# Side-chain substitutions in a minibinder against universal stress protein E

A helix-borne phenylalanine is the landmark of this site on universal stress protein E from Enterobacteriaceae. The site also takes in a β-strand and a second helix bearing a pair of arginines.

Target sequence: MAMYQNMLVVIDPNQDDQPALRRAVYLHQRIGGKIKAFLPIYDFSYEMTTLLSPDERTAMRQGVISQRTAWIHEQAKYYLNAGVPIEIKVVWHNRPFEAIIQEVISGGARFGAKNGAPT

Starting minibinder, 73 residues: VNEKLKNKIEALVLQSKDGKILLTVIIPATMMSEKFKKEFLKLLKKLFAKLPKKDQDLFDGAEFKLVEEEEPN

Backbone model:
Amino acid sequence: MAMYQNMLVVIDPNQDDQPALRRAVYLHQRIGGKIKAFLPIYDFSYEMTTLLSPDERTAMRQGVISQRTAWIHEQAKYYLNAGVPIEIKVVWHNRPFEAIIQEVISGGARFGAKNGAPT
Amino acid sequence: VNEKLKNKIEALVLQSKDGKILLTVIIPATMMSEKFKKEFLKLLKKLFAKLPKKDQDLFDGAEFKLVEEEEPN
């Protein structure tokens, strides 16, 4: 039970069907545990453009994060409605597997407990 | 290739020396090539070695196991 306190589910941004999330829900229903649906995103086009001010760039990132978060919630809505607790986390990170590893390291504790972690 | 992979997952299971599962990382196979799997595991080992000793002690002797599974259609 305690050994599944976090199941870290990496979301595929390129398809609506999420087999990793489906597997995590299956495991949760059998043996309990928490599910974190995690999506590290980065768009070089947004980061390389000179057409946006720093504030506009920040707002664009937050907008994309918000849109992707809502999209994941839609993919998970039937699980959530059935009472399966799923945390959704979208981060802006230029190294997606480093972001995954950082989540693994902090996986037994809340992510915020590692304030100031490098990117 | 992409259609065959769309229902497949890769699971990385972090286990302690005594076999206790500490964390399960579930990744869609569409996001992992064979070359990419090798580089991911190499990067994981490298970053684990850089952790503070306190965090390394938490994962002492723990290993990631790659488990390939196909979900039913």
């Amino acid at each position: 039970m305690a050994m599944y306190q976090n199941m870290l589910v990496v979301i595929d941004p390129n398809q609506d069907d999420q087999p990793a999330l489906r597997r995590a829900v299956y495991l949760h229903q059998r043996i309990g545990g928490k599910i974190k649906a995690f999506l590290p995103i980065y768009d070089f086009s947004y980061e390389m453009t000179t057409l946006l001010s720093p504030d506009e760039r920040t707002a664009m990132r937050q907008g994309v994060i918000s849109q992707r978060t809502a999209w994941i919630h839609e993919q998970a809505k039937y699980y959530l409605n059935a009472g399966v607790p799923i945390e959704i986390k979208v981060v802006w990170h230029n190294r997606p597997f480093e972001a995954i590893i950082q989540e693994v390291i902090s996986g037994g504790a809340r992510f915020g407990a590692k304030n100031g972690a490098p990117t | 290739v992409n259609e065959k992979l769309k229902n497949k997952i890769e699971a990385l299971v972090l286990q302690s020396k005594d076999g206790k599962i500490l964390l399960t990382v579930i990744i869609p196979a569409t996001m992992m090539s064979e070359k990419f799997k090798k580089e991911f595991l190499k990067l994981l080992k490298k970053l684990f070695a850089k952790l503070p000793k306190k965090d390394q002690d938490l994962f002492d002797g723990a290993e990631f196991k790659l488990v390939e599974e196909e979900e039913p259609n």

The structures and binding effects described here came from a prediction model and are best read as plausible estimates, since none was measured.

In the starting complex, the binder's second strand paired with the target strand through backbone hydrogen bonds from binder T24 and I26 to target L8 and V10. The binder's helix lay against target F97 and I101, while binder I9 and E69 met the helix carrying target R23. Each variant was made from, and compared with, the reference, meaning the best design up to that point.

## L51F

Binder L51, in a loop, grazed target I105. With phenylalanine there, predicted affinity was essentially unchanged, and the starting design remained the reference. The ring rested against target I105 and G108, but fuller contact at this spot apparently added little.

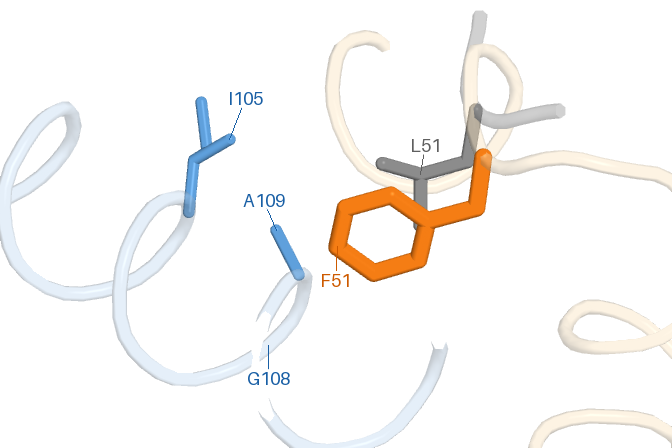
L51F near target I105, G108 and A109, with the earlier binder laid onto the new pose, the old side chain gray, the new one orange and target residues blue. Here and below, any dashes link polar atoms that lie close in one sampled model; the description keeps to bonds found in a majority of the models.

## F36A

F36, in the binder's helix, lay against target F97. The alanine variant was predicted to bind far better and became the reference. A36 still touched F97, while binder L43 gained contact with target F97 and E98, and binder F48 with target I105. A backbone hydrogen bond from binder K6 to target Q15 was lost. The bulky ring had probably crowded F97, and removing it may have let the helix settle closer.

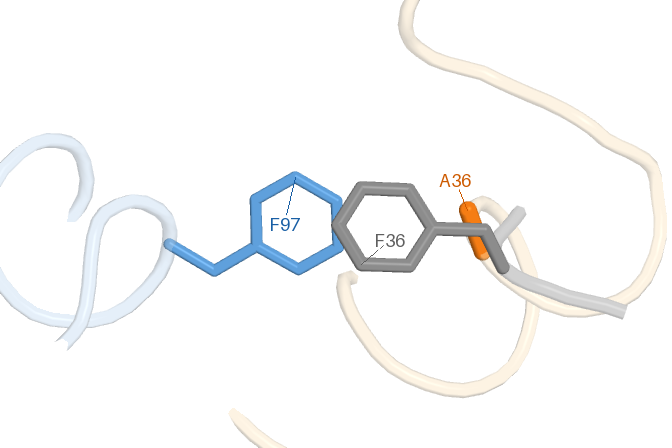
F36A beside target F97.

## L23I/L47A

Binder L23, on the pairing strand, contacted target N6 and V104, and binder L47, in the helix, met target I101. Predicted affinity increased, and both substitutions were carried forward.

I23 now lay against target G108, A47 only brushed target I101 and I105, and binder L43 lost its firm contacts. Binder K20 and L22, however, gained backbone hydrogen bonds to target Y4 and N6, respectively. Longer strand pairing is a plausible source of the gain, although neither substitution was tested alone.

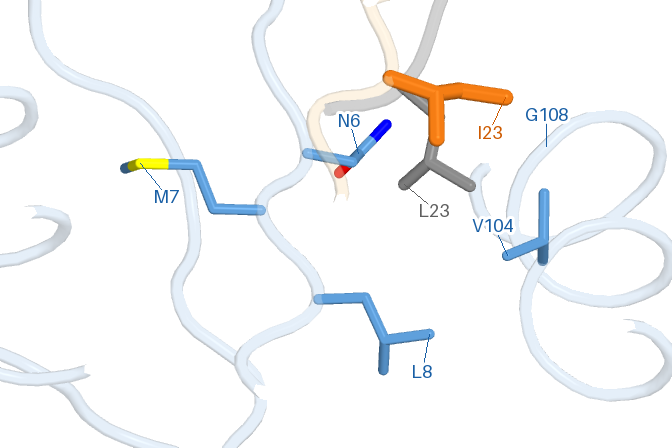
L23I among target N6, M7, L8, V104 and G108.

## L22P

Binder L22 touched target M3 and Q5 and formed backbone hydrogen bonds with target Y4 and N6. The proline variant was predicted to bind worse and was set aside. P22 kept only the bond to N6, and binder K20 also lost its bond to Y4. Proline lacks an amide hydrogen and restricts the backbone, so it probably frayed this end of the paired strands.

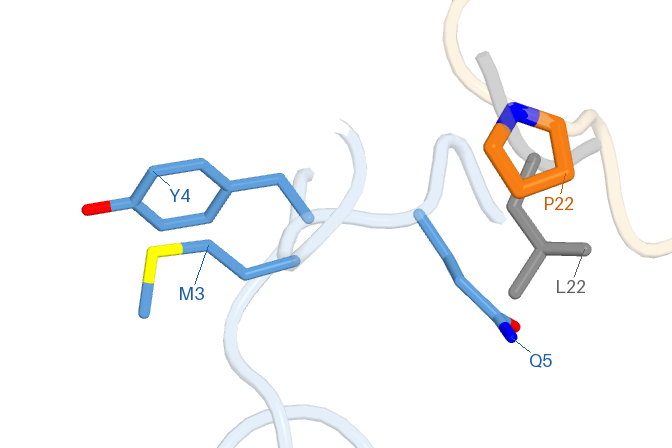
L22P alongside target M3, Y4 and Q5.

## E10Y

E10, on the binder's first strand, had no lasting contact with the target. Tyrosine left predicted affinity about where it was, and the reference stood. Y10 found no partner either, which suggests that this position lay outside the interface.

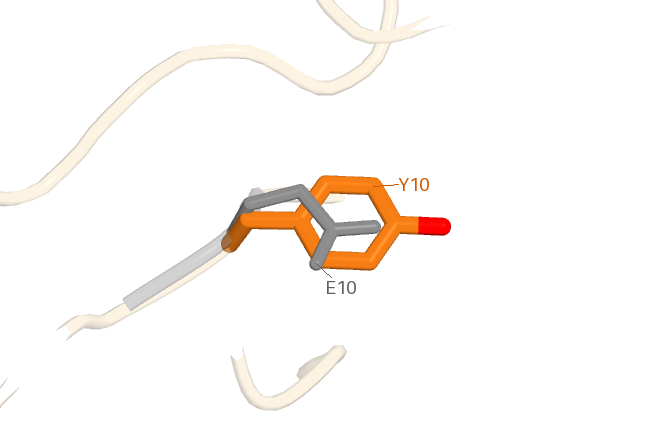
E10Y, with no target residue near enough to be drawn.

## I9F/L14V

On the same strand, binder I9 sat against target P19, A20 and R23, and binder L14 skimmed target V104. The double variant was predicted to bind about as well as the reference and was not retained. F9 met the same residues as isoleucine had, V14 made no stable contact, and binder L43 and A47 gained contact with target I101 and I105. Either both substitutions mattered little or their effects offset each other.

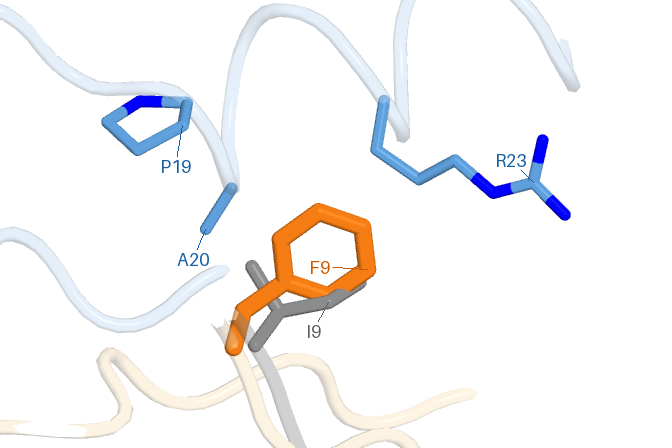
I9F beside target P19, A20 and R23.

## E71V

E71, in the binder's C-terminal loop, formed a salt bridge with target R22. Replacing it with valine increased predicted affinity, and this variant became the reference.

V71 nestled against target P19, R22 and R23, while binder I9 lost contact with R23. R22 found new hydrogen-bond partners in binder N7 and the backbone of binder P72. An exposed salt bridge is often worth little because water competes for both charges. Valine probably did more by covering the proline and the aliphatic stems of the arginines.

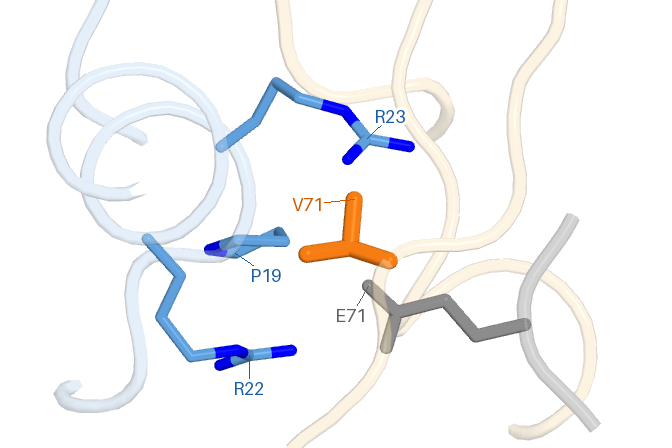
E71V with target P19, R22 and R23, the earlier binder laid onto the new pose.

## E70D

Binder E70, on the third strand, made no persistent contact with the target. Shortening it to aspartate had no appreciable effect on predicted affinity, so glutamate stayed. D70 was equally unengaged. Elsewhere, binder F48 and L51 lost contact with target I105 while binder E39 and L58 reached target F97 and F111, shifts that seemed to carry little net weight.

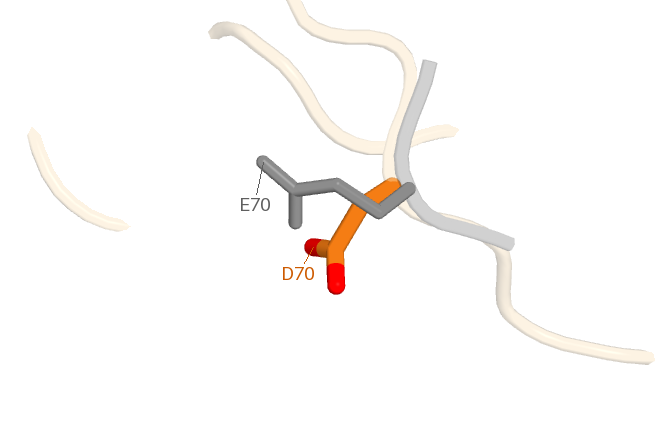
E70D, with no target residue within drawing range.

## E39I

E39, in the binder's helix, made glancing contact with target F97. The isoleucine variant was predicted to bind much like the reference and was not adopted. I39 also only grazed the ring, so the position was probably too peripheral for a hydrophobic side chain to bury much surface.

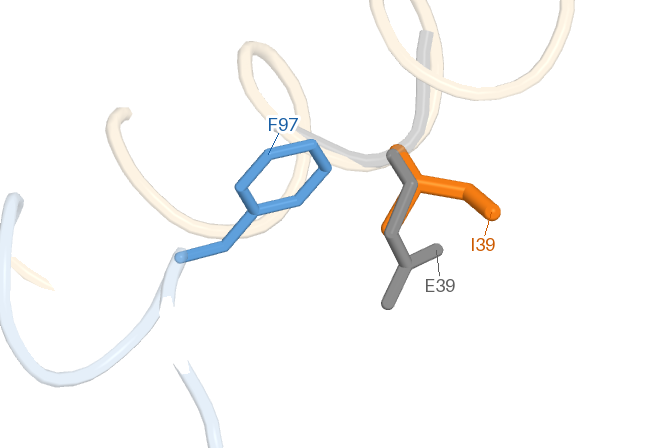
E39I near target F97.

## P28A/F48Q

Binder P28, on the pairing strand, fitted against target V10, D12 and A20, and binder F48, in the helix, leaned on target I105. Predicted affinity decreased sharply, and the reference was kept.

A28 made only faint contact with target P19 and A20, and Q48 had no regular partner. At the far end of the strand, binder K20 and L22 lost their backbone bonds to target Y4. Alanine may have sacrificed the fit and rigidity of proline, and glutamine may have weakened hydrophobic packing around the helix. The variant could not separate these possibilities.

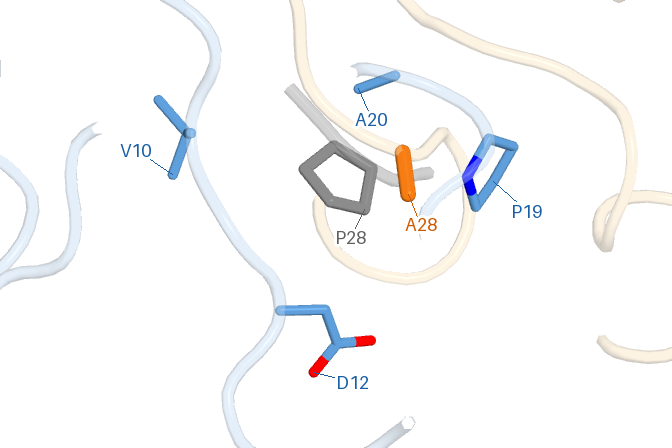
P28A with target V10, D12, P19 and A20.

## G19Y

Binder G19, in the loop before the pairing strand, lightly touched target M1 and M3. Predicted affinity held level with tyrosine, and the substitution was dropped. Despite its size, Y19 merely brushed M3, suggesting that the target's N-terminus offered no pocket for a ring.

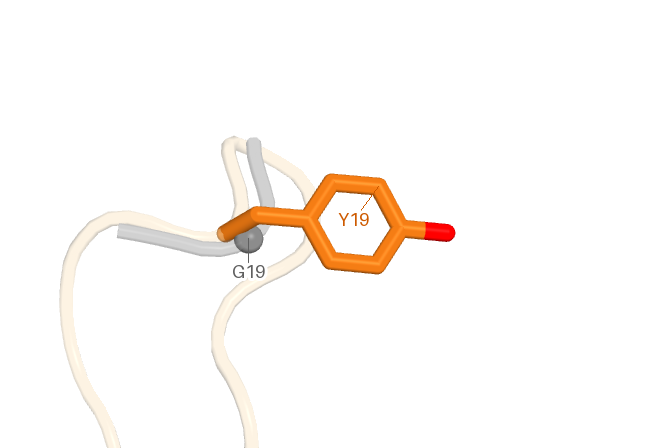
G19Y, with no target residue close enough to appear.

## I9V

In the reference, binder I9 contacted target P19 and A20. The valine variant was predicted to bind about equally well, and isoleucine remained. V9 kept both partners, so the extra methyl group of isoleucine appeared dispensable. Binder F48 lost contact with target I105, again without evident cost.

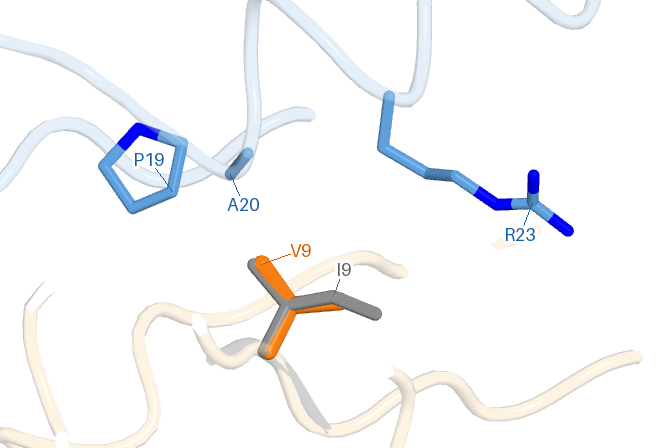
I9V near target P19, A20 and R23.

## L43K

L43, in the binder's helix, was only loosely in touch with target F97, E98 and I101. Lysine produced no clear change in predicted affinity and was not carried forward. K43 retained a slight contact with I101. At this rim position, its charged tip could presumably stay in water.

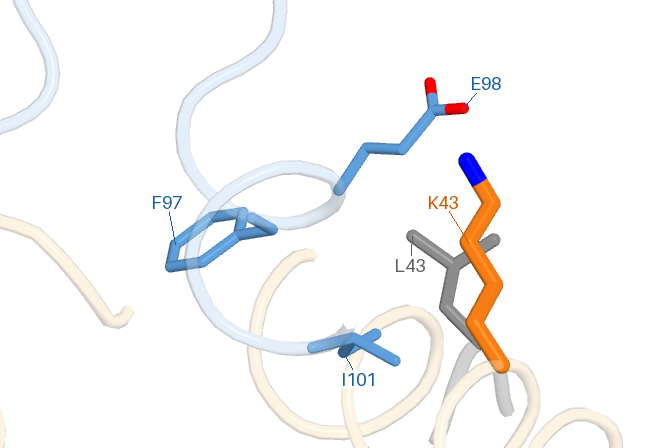
L43K beside target F97, E98 and I101.

## T24I

Binder T24 hydrogen-bonded to target Q5, touched target M7 and paired through its backbone with target N6 and L8. With isoleucine, the design was predicted to bind neither better nor worse, leaving the reference in place. I24 preserved the backbone bonds and the M7 contact, gave up the bond to Q5 and reached target L27. The new hydrophobic contact may have roughly repaid the lost polar one.

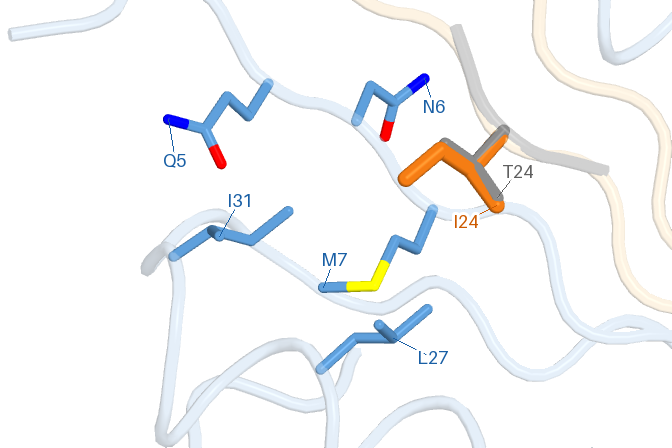
T24I among target Q5, N6, M7, L27 and I31.

## F40L

From the binder's helix, F40 pressed against target F97, I100 and I101. Predicted affinity was much the same with leucine, and phenylalanine was retained. L40 met F97 and I101 but no longer I100, while binder E39 and L43 gained contact with F97. An aromatic ring seemed unnecessary here, perhaps because these neighbours compensated.

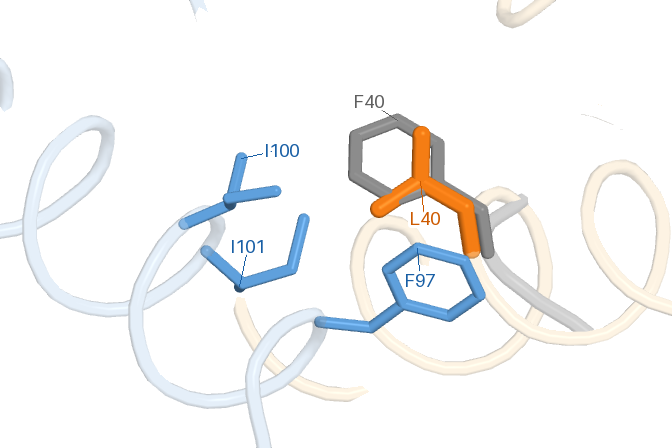
F40L with target F97, I100 and I101.

## M31Q

Binder M31, in the loop after the pairing strand, rested on target V10. The glutamine variant was predicted to bind comparably and did not replace the reference. Q31 made only light contacts with target V10 through P13 and with F97, implying that methionine's hold on V10 had contributed little.

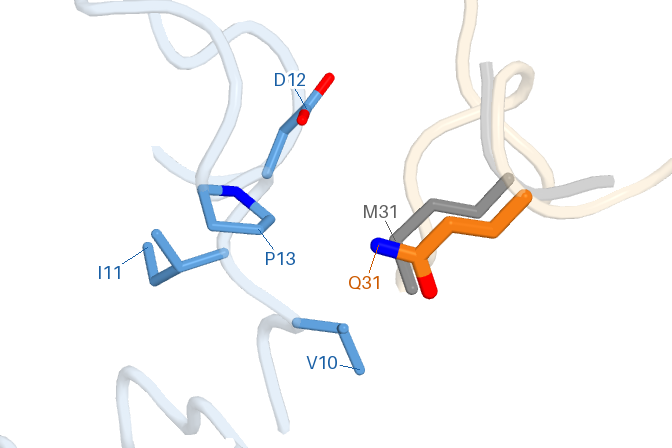
M31Q near target V10, I11, D12 and P13.

## L22V/I23V

Binder L22 contacted target M3 and Q5 and paired with the backbone of target Y4 and N6, while binder I23 lay against target F111 in this reference. The double variant was predicted to bind far worse and was discarded.

It could not be placed reliably on the target, so no new contacts were available to explain the result. Valine generally suits β-strands, which makes lost side-chain bulk a likelier cause than backbone preference. That remains conjecture, and neither substitution can be blamed individually.

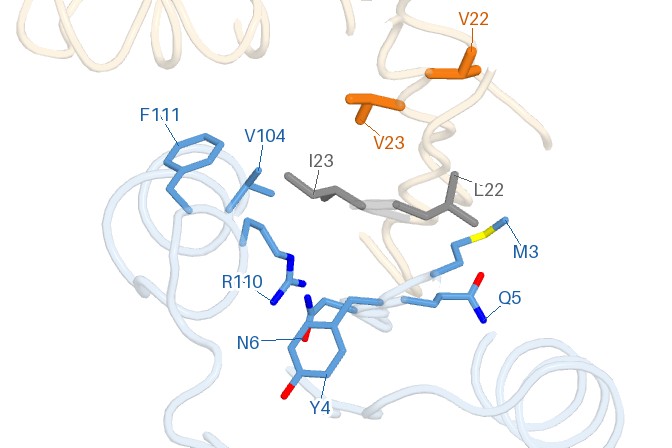
L22V/I23V laid onto the earlier design's pose, with target M3 through N6, V104, R110 and F111.

## L44K

L44, in the binder's helix, sat against target I101. Lysine caused a large decrease in predicted affinity, and leucine was kept. K44 still reached I101, but contacts shifted along the pairing strand: binder K20 lost its backbone bond to target Y4, and binder T24 and I26 lost contact with target M7 and R23. Unlike lysine at position 43, this one probably put a charge in a buried, nonpolar environment and disturbed the wider fit.

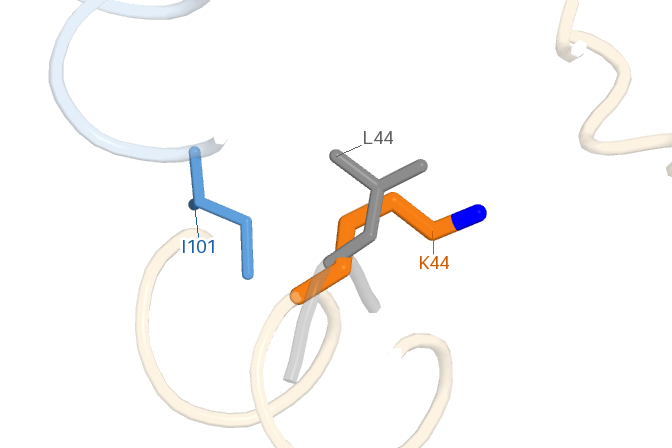
L44K beside target I101.

## The resulting design: L23I/F36A/L47A/E71V

The best design overall was the reference established by E71V. It was predicted to bind far better than the starting design, and its interface was modelled with confidence.

Final sequence: VNEKLKNKIEALVLQSKDGKILITVIIPATMMSEKAKKEFLKLLKKAFAKLPKKDQDLFDGAEFKLVEEEVPN

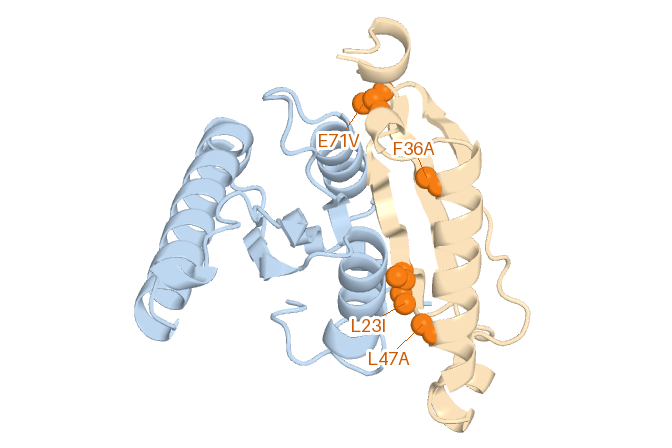
The whole final complex, with the target pale blue, the binder pale orange and the side chains changed by L23I/F36A/L47A/E71V as orange spheres.

## What the target asks of a binder

The predictions favored extended backbone pairing between binder K20, L22, T24 and I26 and the target strand from Y4 to V10. The preferred strand carried leucine at 22, isoleucine at 23 and proline at 28, with either threonine or isoleucine at 24.

Against the target helix bearing F97 and I101, they favored a small side chain at binder position 36 and hydrophobic ones at 40 and 44. Phenylalanine and leucine served alike at 40, and alanine at 47 was supported only in combination with L23I. Against target P19, R22 and R23, valine was preferred to glutamate at binder position 71, accompanied by a hydrophobic residue at 9 and the salt bridge from binder E69 to R23. The substitutions tried at binder positions 10, 19, 31, 39, 43, 51 and 70 made little predicted difference.

The features to avoid, according to the predictions, were a bulky ring at binder position 36, proline at 22, a charge such as lysine at 44, and the paired substitutions L22V/I23V and P28A/F48Q.